# Antibody Fv variants against a Sphingomonas I78 family protein

The target was a peptidase inhibitor I78 family protein from Sphingomonas, and the sequence used may represent one domain of it. The binding site consisted mostly of loops, together with a short helical stretch and several strand residues.

Target sequence: MKLILGTSLPLLLLSACAMDGPPQRPGPPRACNADPAQQFIGRPGSARTVASAKRRAGARTVRRITPGMMVTMDFRADRLNVYVDAQGRVERLSCG

The binder was an antibody Fv made of heavy chain (HC) and light chain (LC) variable domains.

Starting design: VH: QVQLQESGPGLVKPSETLSLTCTVSGFLSKGDFFHWVRQAPGKGLEWLGVITYDGNTAYNTPFTSRLTISVDTSKNQFSLKLSSVTAADTAVYYCARSFSGSGFHWGQGTLVTVSS VL: EIVLTQSPDFQSVTPKEKVTITCRASQSVHNYLHWYQQKPDQSPKLLIKHATTLESGIPSRFSGSGSGTDFTLTINSLEAEDAATYYCQQGQEAPWTFGQGTKLEIK

Structure prediction before any mutation:
Amino acid sequence: MKLILGTSLPLLLLSACAMDGPPQRPGPPRACNADPAQQFIGRPGSARTVASAKRRAGARTVRRITPGMMVTMDFRADRLNVYVDAQGRVERLSCG
Amino acid sequence: QVQLQESGPGLVKPSETLSLTCTVSGFLSKGDFFHWVRQAPGKGLEWLGVITYDGNTAYNTPFTSRLTISVDTSKNQFSLKLSSVTAADTAVYYCARSFSGSGFHWGQGTLVTVSS
Amino acid sequence: EIVLTQSPDFQSVTPKEKVTITCRASQSVHNYLHWYQQKPDQSPKLLIKHATTLESGIPSRFSGSGSGTDFTLTINSLEAEDAATYYCQQGQEAPWTFGQGTKLEIK
Repeated sequence: MKLILGTSLPLLLLSACAMDGPPQRPGPPRACNADPAQQFIGRPGSARTVASAKRRAGARTVRRITPGMMVTMDFRADRLNVYVDAQGRVERLSCG
Repeated sequence: QVQLQESGPGLVKPSETLSLTCTVSGFLSKGDFFHWVRQAPGKGLEWLGVITYDGNTAYNTPFTSRLTISVDTSKNQFSLKLSSVTAADTAVYYCARSFSGSGFHWGQGTLVTVSS
Repeated sequence: EIVLTQSPDFQSVTPKEKVTITCRASQSVHNYLHWYQQKPDQSPKLLIKHATTLESGIPSRFSGSGSGTDFTLTINSLEAEDAATYYCQQGQEAPWTFGQGTKLEIK
């Protein structure tokens, strides 16, 4: 019997810690990608969910958009838009 | 790896609508932006507008009243309609794809001439 | 809108020499600054993305530097095939804008 301390992927468990640690290597390019953020559709559009969506998308900024909300007409490549429905649940995510 | 190909008429009469389609080979990402850019003979590059996978658009200011960009993700296509054309709209028209705000990968371009 | 100003507009260069082209943005574009090469009757070709990242398949004599508002494209040891027009482009926000171009000729 050999106890293998094969903690081969503590980095996956530490992915949140990598956000807190002193990374020496460059992270991925800051290019907003809404694909990995699609997992948040249907969740409550809380500040925590919006922040997680921003992080998963690799966006530099994020805005939460409610029905009927007045938003700027600009289009920013590094911003994630998190659209919520009338009940405050995430219904759509797009970069722009 | 991903290729873009413009298609549409090369000759358009003044006052009519210029209509082009760009076909994208390969997988479309929800982080992709799809652009139209044109280049008049001997001139620089002029960005016309962008559309996202989910249909959000932005147009360059001079074109806001004449330009429509649309996307059909089931066909891997996006299109341009430019209404009320004049000789000043004669140019090579390029479609392009960027991953978000990253660099453009360009189609081969198609010359559109506006002439009676 | 973000204005990109390239310098010089035109340069005639001897092969094997170093070429520097600059691009200045009217406001910060962070690292959303890209460089293209365009030869006559061809589509623009992406050389450098995000200010410094060499695109796959581009010779290592090309390099980019800068961030924010001041950017540089460098060709270290110019080849005859590098005769072309070079454009910078910002991808920070719409309207996406290009520099006016820099035409390089071979002496």

All structures and effects on binding were computed, and none was tested by experiment. Numbering runs sequentially along each chain rather than following an antibody scheme. Binder residues carry the prefix HC or LC, and residues without a prefix belong to the target. Each variant was made from, and compared with, the best design at that point, called the parent.

## CDR-H3 and the surroundings of target Phe75

HC S100H replaced a CDR-H3 serine that lay against Ala31 and Cys32 and hydrogen-bonded to the backbone of Cys32 and Ala77. The variant scored far below the parent and could not be placed reliably on the target. The serine probably occupied a narrow space between target loops, with too little room for an imidazole ring.

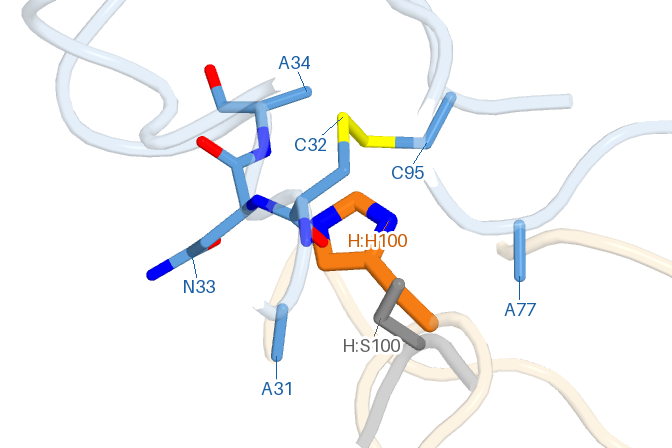
HC S100H overlaid on the parent's pose near target Ala31, Cys32 and Ala77, with the old side chain gray, the new one orange and target residues blue. Dashes in these pictures mark polar contacts in a single prediction; a bond that most other predictions lack is treated as absent in the text.

In CDR-L3, LC A94F changed an alanine that touched Phe75 and shared a backbone hydrogen bond with it. The calculation strongly disfavored this mutation, and no dependable binding geometry emerged. With the main chains so close, a phenyl ring may have been impossible to fit without separating them.

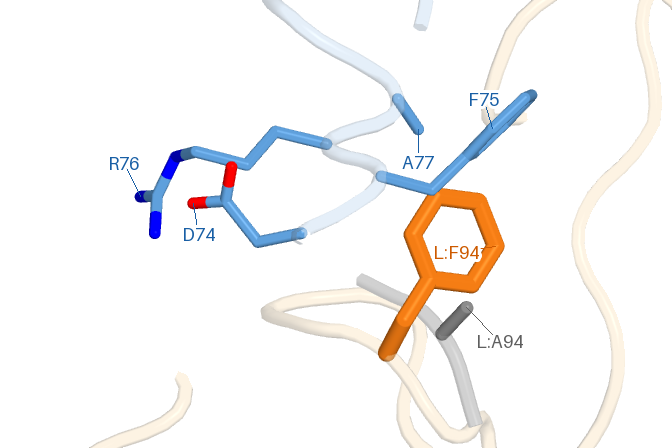
LC A94F superimposed on the parent's pose, with target Phe75, Arg76 and Ala77.

HC A58D altered a CDR-H2 alanine that also rested against Phe75. Binding was predicted to diminish sharply, and the arrangement of the complex was uncertain. A likely cause was the cost of stripping water from a carboxylate beside a nonpolar ring, although the added bulk could also have mattered.

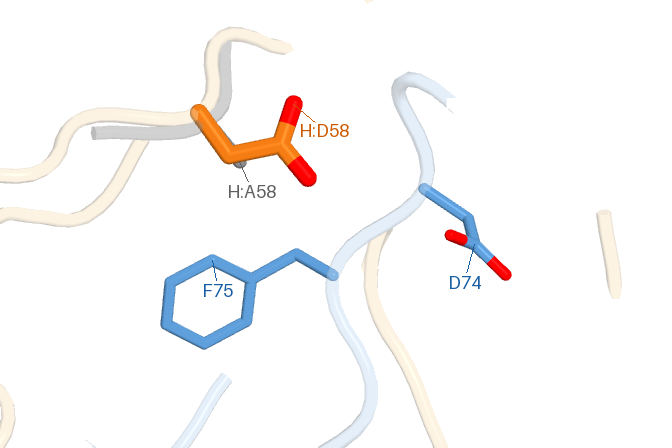
HC A58D laid onto the parent's pose beside target Asp74 and Phe75.

## The target helix and nearby loops

HC K30R exchanged one basic residue for another in CDR-H1. The lysine had lain along Ala34, Asp35 and Gln38 of the target helix, with its backbone hydrogen-bonded to Asp35. This variant was predicted to bind better and became the parent. The arginine kept those contacts and added a salt bridge to Asp35 and a main-chain hydrogen bond with Ala34. Elsewhere, HC Asn56 gained contacts with Phe75 and the Cys95 backbone, while HC Ser29 lost its hydrogen bond to Asp35. The larger, flat-ended side chain may have settled better against the helix, but the share owed to the salt bridge was unclear.

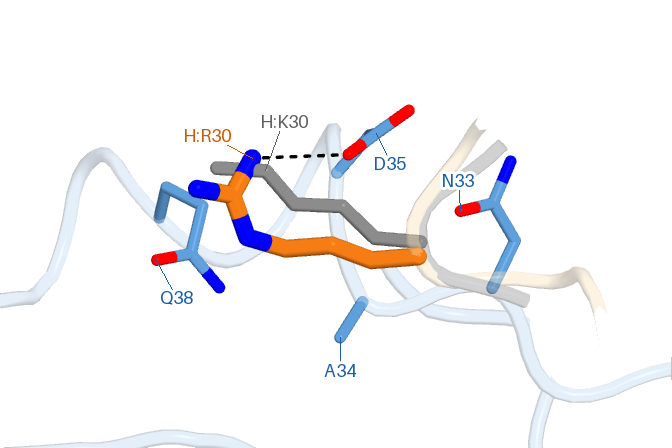
HC K30R with target Ala34, Asp35 and Gln38.

LC Y32I removed a CDR-L1 tyrosine that, in this parent, contacted Pro29 and Asp78 and hydrogen-bonded to Asp78 and the backbone of target Arg30. The mutation was computed to be highly unfavorable and yielded no trustworthy pose. Isoleucine has neither the reach of the ring nor its hydroxyl, so it probably could not bridge these loops.

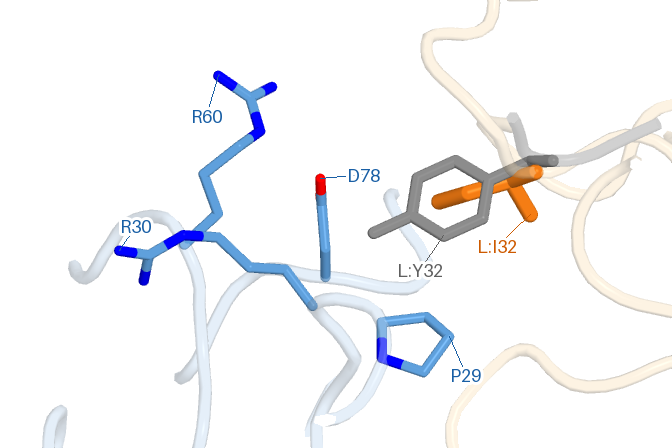
LC Y32I with target Pro29, Arg30 and Asp78.

## The target strand at Arg92

HC D54I replaced a CDR-H2 aspartate that formed a salt bridge with Arg92 and both touched and hydrogen-bonded to Ser94. The variant was predicted to bind much worse. Isoleucine still lay against Ser94 but made neither polar interaction. HC Gly31 and HC Asn56 also lost contacts, although HC Ser29 and LC Gln92 gained hydrogen bonds. This polar stretch of strand appeared to call for a charged, hydrogen-bonding partner.

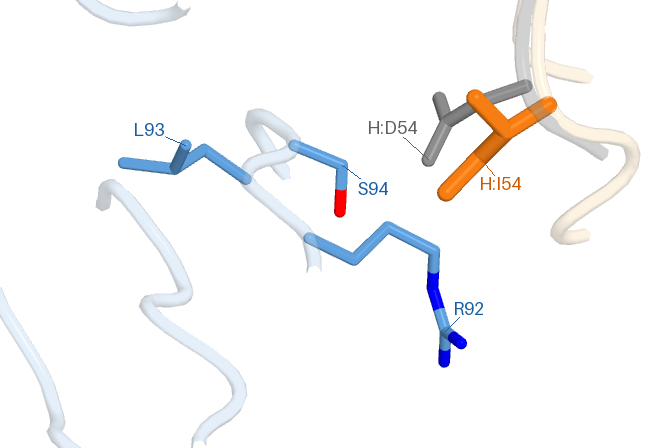
HC D54I with target Arg92 and Ser94.

## The loop around target Asn33

HC F99V shortened a CDR-H3 side chain whose ring covered Ala31 and Asn33. It scored well below the parent. Valine only grazed Ala31, and HC Arg30 lost its Asp35 salt bridge and its packing against Ala34. The broad ring probably supplied surface that valine could not, and it may have steadied CDR-H1 as well.

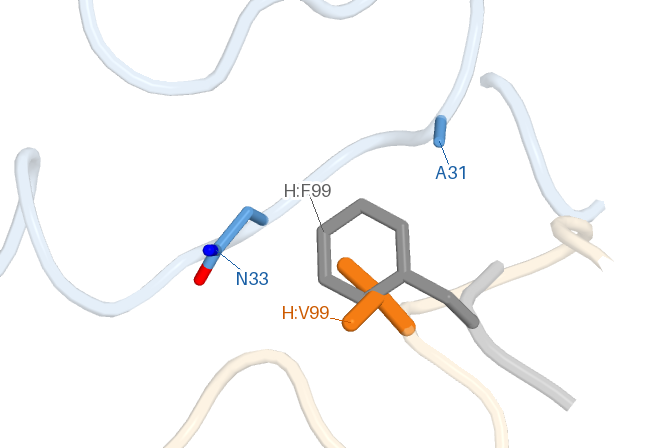
HC F99V with target Ala31 and Asn33.

HC S29H changed a serine that made only marginal contact with Asn33 and Asp35. The calculation disfavored the variant. Histidine merely brushed Asp35, while HC Arg30 lost its packing against Ala34 and HC Gly31 lost its hydrogen bond to Asn33. The larger residue seemed to disturb its neighbors without contributing a useful contact.

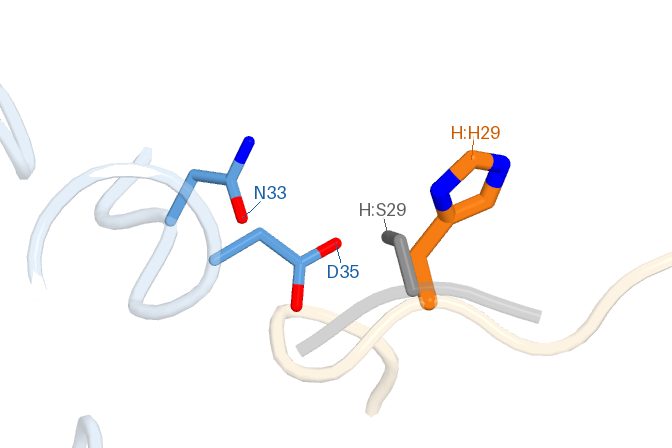
HC S29H with target Asn33 and Asp35.

HC G31L added a side chain where glycine had hydrogen-bonded to Asn33 through its backbone. A large loss of binding was predicted, and the Fv had no well-defined position on the target. Leucine may have been poorly suited to the polar groups around Asn33, since its side chain could crowd them but could not hydrogen-bond to them.

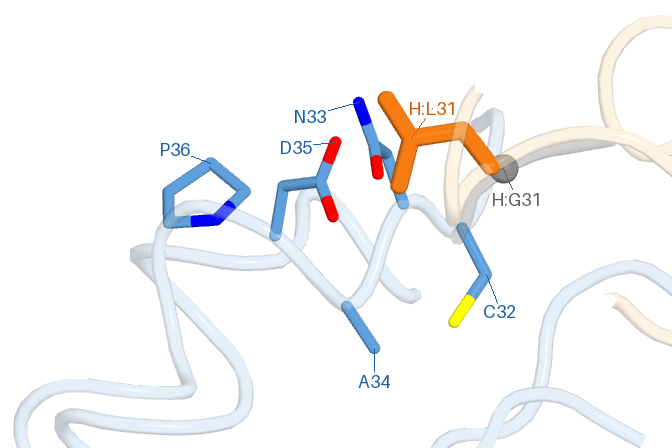
HC G31L overlaid on the parent's pose near target Asn33, Ala34 and Asp35.

## The light chain face

LC W96F reduced the size of a CDR-L3 aromatic residue that sat against Phe75 and Ala77. The mutation was predicted to boost binding and was carried forward alongside HC K30R. Phenylalanine touched the same residues and no contacts changed elsewhere, so the contacts did not explain the gain. The smaller ring possibly fitted more easily.

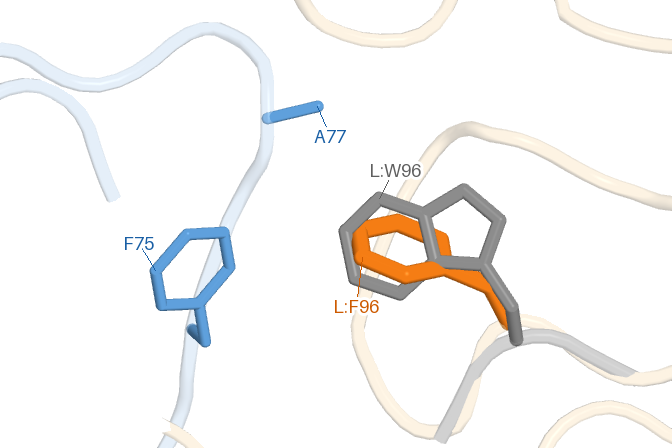
LC W96F with target Phe75 and Ala77.

In CDR-L1, LC N31K replaced an asparagine that only just reached Pro29. This variant scored below the parent. The lysine found no persistent partner, and so small a change in contact offered little explanation. An extra positive charge may have been unwelcome near a surface bearing target Arg30 and Arg60.

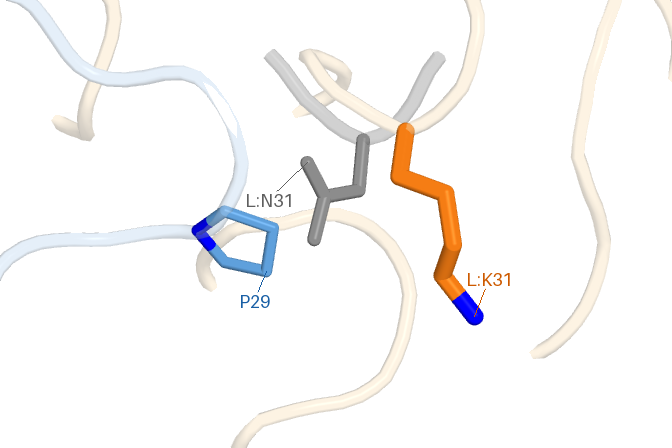
LC N31K with target Pro29.

## Heavy chain contacts near target Phe75 and Ala77

HC S100V revisited the serine that touched Ala31 and hydrogen-bonded to the backbone of Cys32 and Ala77. It was computed to be very unfavorable, with no reliable model of the complex. Valine is only modestly larger than serine, but it is branched and lacks a hydroxyl. Together with the histidine result, this suggested that the position needed both small size and the ability to hydrogen-bond.

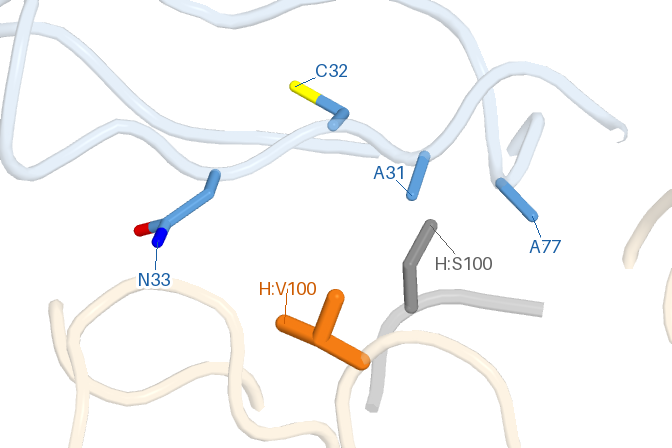
HC S100V superimposed on the parent's pose, with target Ala31, Cys32 and Ala77.

HC F33W enlarged a CDR-H1 ring nestled among Phe75, Ala77 and Cys95. The variant was predicted to bind far worse. Tryptophan retained these partners and the LC gained some contacts, but HC Arg30 lost its interactions with Ala34 and its salt bridge to Asp35. The bulkier indole may have shifted the Fv enough to loosen its fit against the helix.

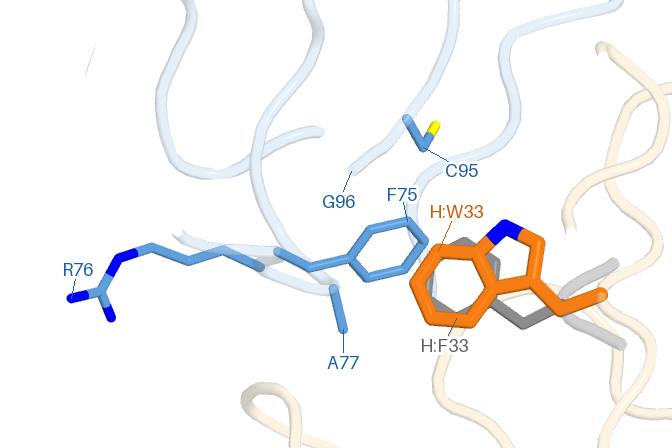
HC F33W with target Phe75, Ala77 and Cys95.

HC T52S removed a methyl group from a CDR-H2 threonine bordering Phe75. The variant scored about level with the parent and was not retained. Serine still contacted Phe75. HC Asn56 took over hydrogen bonding to Ser94 from HC Asp54 and gave up its own contacts with Phe75 and Cys95. The methyl group thus appeared dispensable.

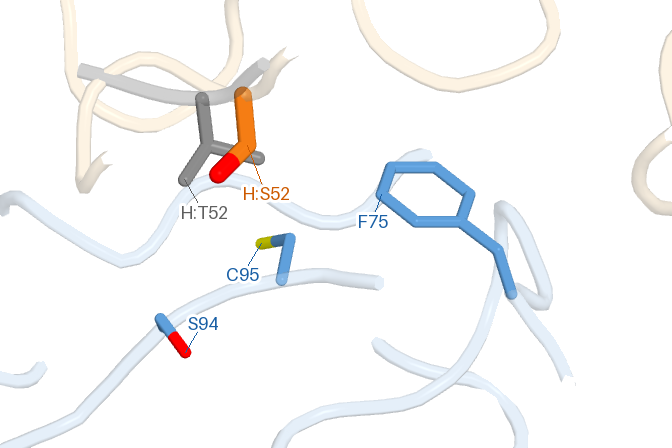
HC T52S with target Phe75, Ser94 and Cys95.

## CDR-H1 at the start of the target helix

HC R30Y replaced the arginine that lay along Ala34, Asp35 and Gln38, made backbone hydrogen bonds to Ala34 and Asp35, and formed a salt bridge with Asp35. Predicted binding was essentially unchanged, and the parent kept arginine. Tyrosine preserved the packing and the backbone bond to Asp35 but lacked the salt bridge and the bond to Ala34. HC Asn56 and LC Gln92 gained hydrogen bonds, which may have compensated. A positive charge therefore seemed optional, and a large side chain with a planar group may have been what suited the helix.

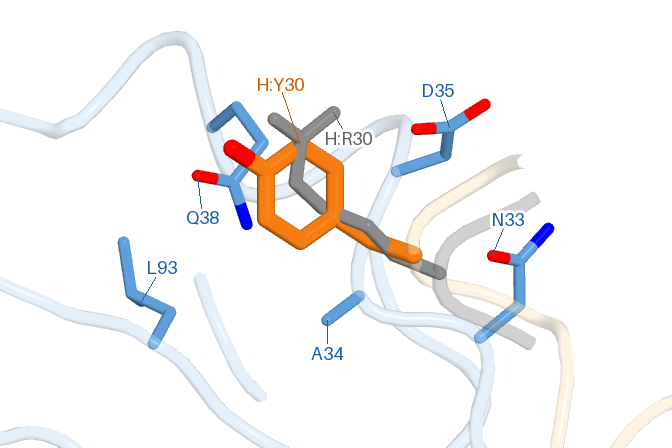
HC R30Y with target Ala34, Asp35 and Gln38.

HC G31N placed an amide side chain at the glycine whose backbone hydrogen-bonded to Asn33. The calculation favored this variant, which became the parent. The asparagine lay against Asn33 and hydrogen-bonded both to it and to the Ala34 backbone. The pose shifted, bringing LC His30 into contact with Arg60 and LC His50 with Ala31, while HC Arg30 lost its backbone hydrogen bonds and HC Asp54 its packing against Ser94. Because asparagine and leucine are broadly similar in size, their opposite outcomes pointed to polarity as the deciding property, though the shift may also have contributed.

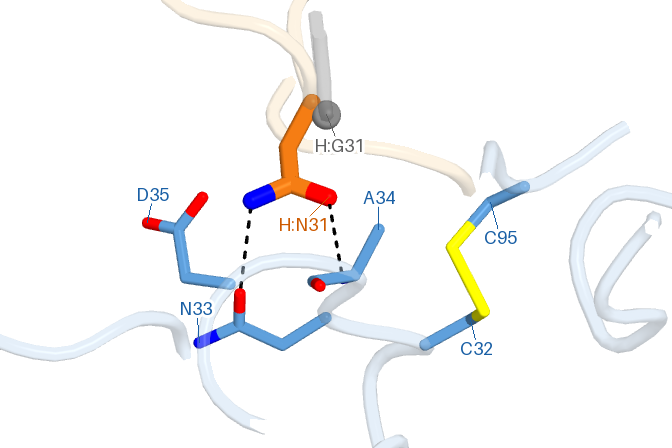
HC G31N, with the preceding parent laid onto the new pose, near target Asn33, Ala34 and Asp35.

## The interface as a whole

The best design combined HC K30R, HC G31N and LC W96F. It scored far above the starting design, and its interface was modeled with confidence.

Final design: VH: QVQLQESGPGLVKPSETLSLTCTVSGFLSRNDFFHWVRQAPGKGLEWLGVITYDGNTAYNTPFTSRLTISVDTSKNQFSLKLSSVTAADTAVYYCARSFSGSGFHWGQGTLVTVSS VL: EIVLTQSPDFQSVTPKEKVTITCRASQSVHNYLHWYQQKPDQSPKLLIKHATTLESGIPSRFSGSGSGTDFTLTINSLEAEDAATYYCQQGQEAPFTFGQGTKLEIK

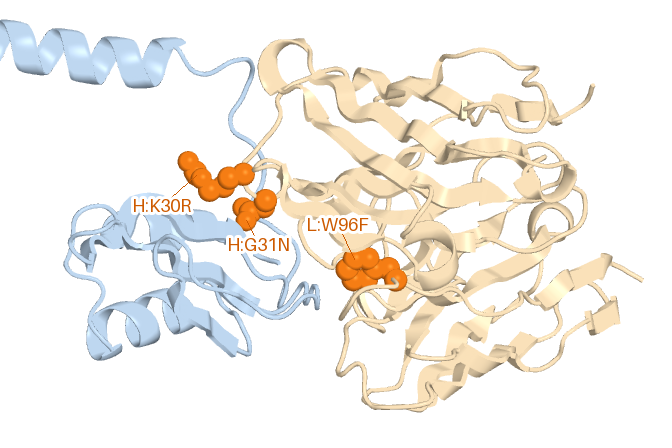
The whole final complex, with the target pale blue, the binder pale orange and side chains that differ from the start shown as orange spheres.

The predictions favored a close-fitting, uncharged surface around target Phe75 and Ala77. Phenylalanine was preferred to tryptophan at both HC 33 and LC 96, alanine suited HC 58 and LC 94, and either threonine or serine served at HC 52. Along the loop leading into the helix, they favored a small hydroxyl-bearing residue at HC 100, an aromatic ring at HC 99, tyrosine at LC 32 and a hydrogen-bonding amide at HC 31. The helix itself accepted arginine or tyrosine at HC 30, and target Arg92 and Ser94 were well matched by aspartate at HC 54.

The changes to avoid, according to the same predictions, were added bulk at HC 29, HC 33, HC 100 or LC 94, an acid at HC 58, and lysine at LC 31. Branched aliphatic side chains were also strongly disfavored wherever they were tried, at HC 31, HC 54, HC 99, HC 100 and LC 32, where the target appeared to want hydrogen-bonding groups or flat rings.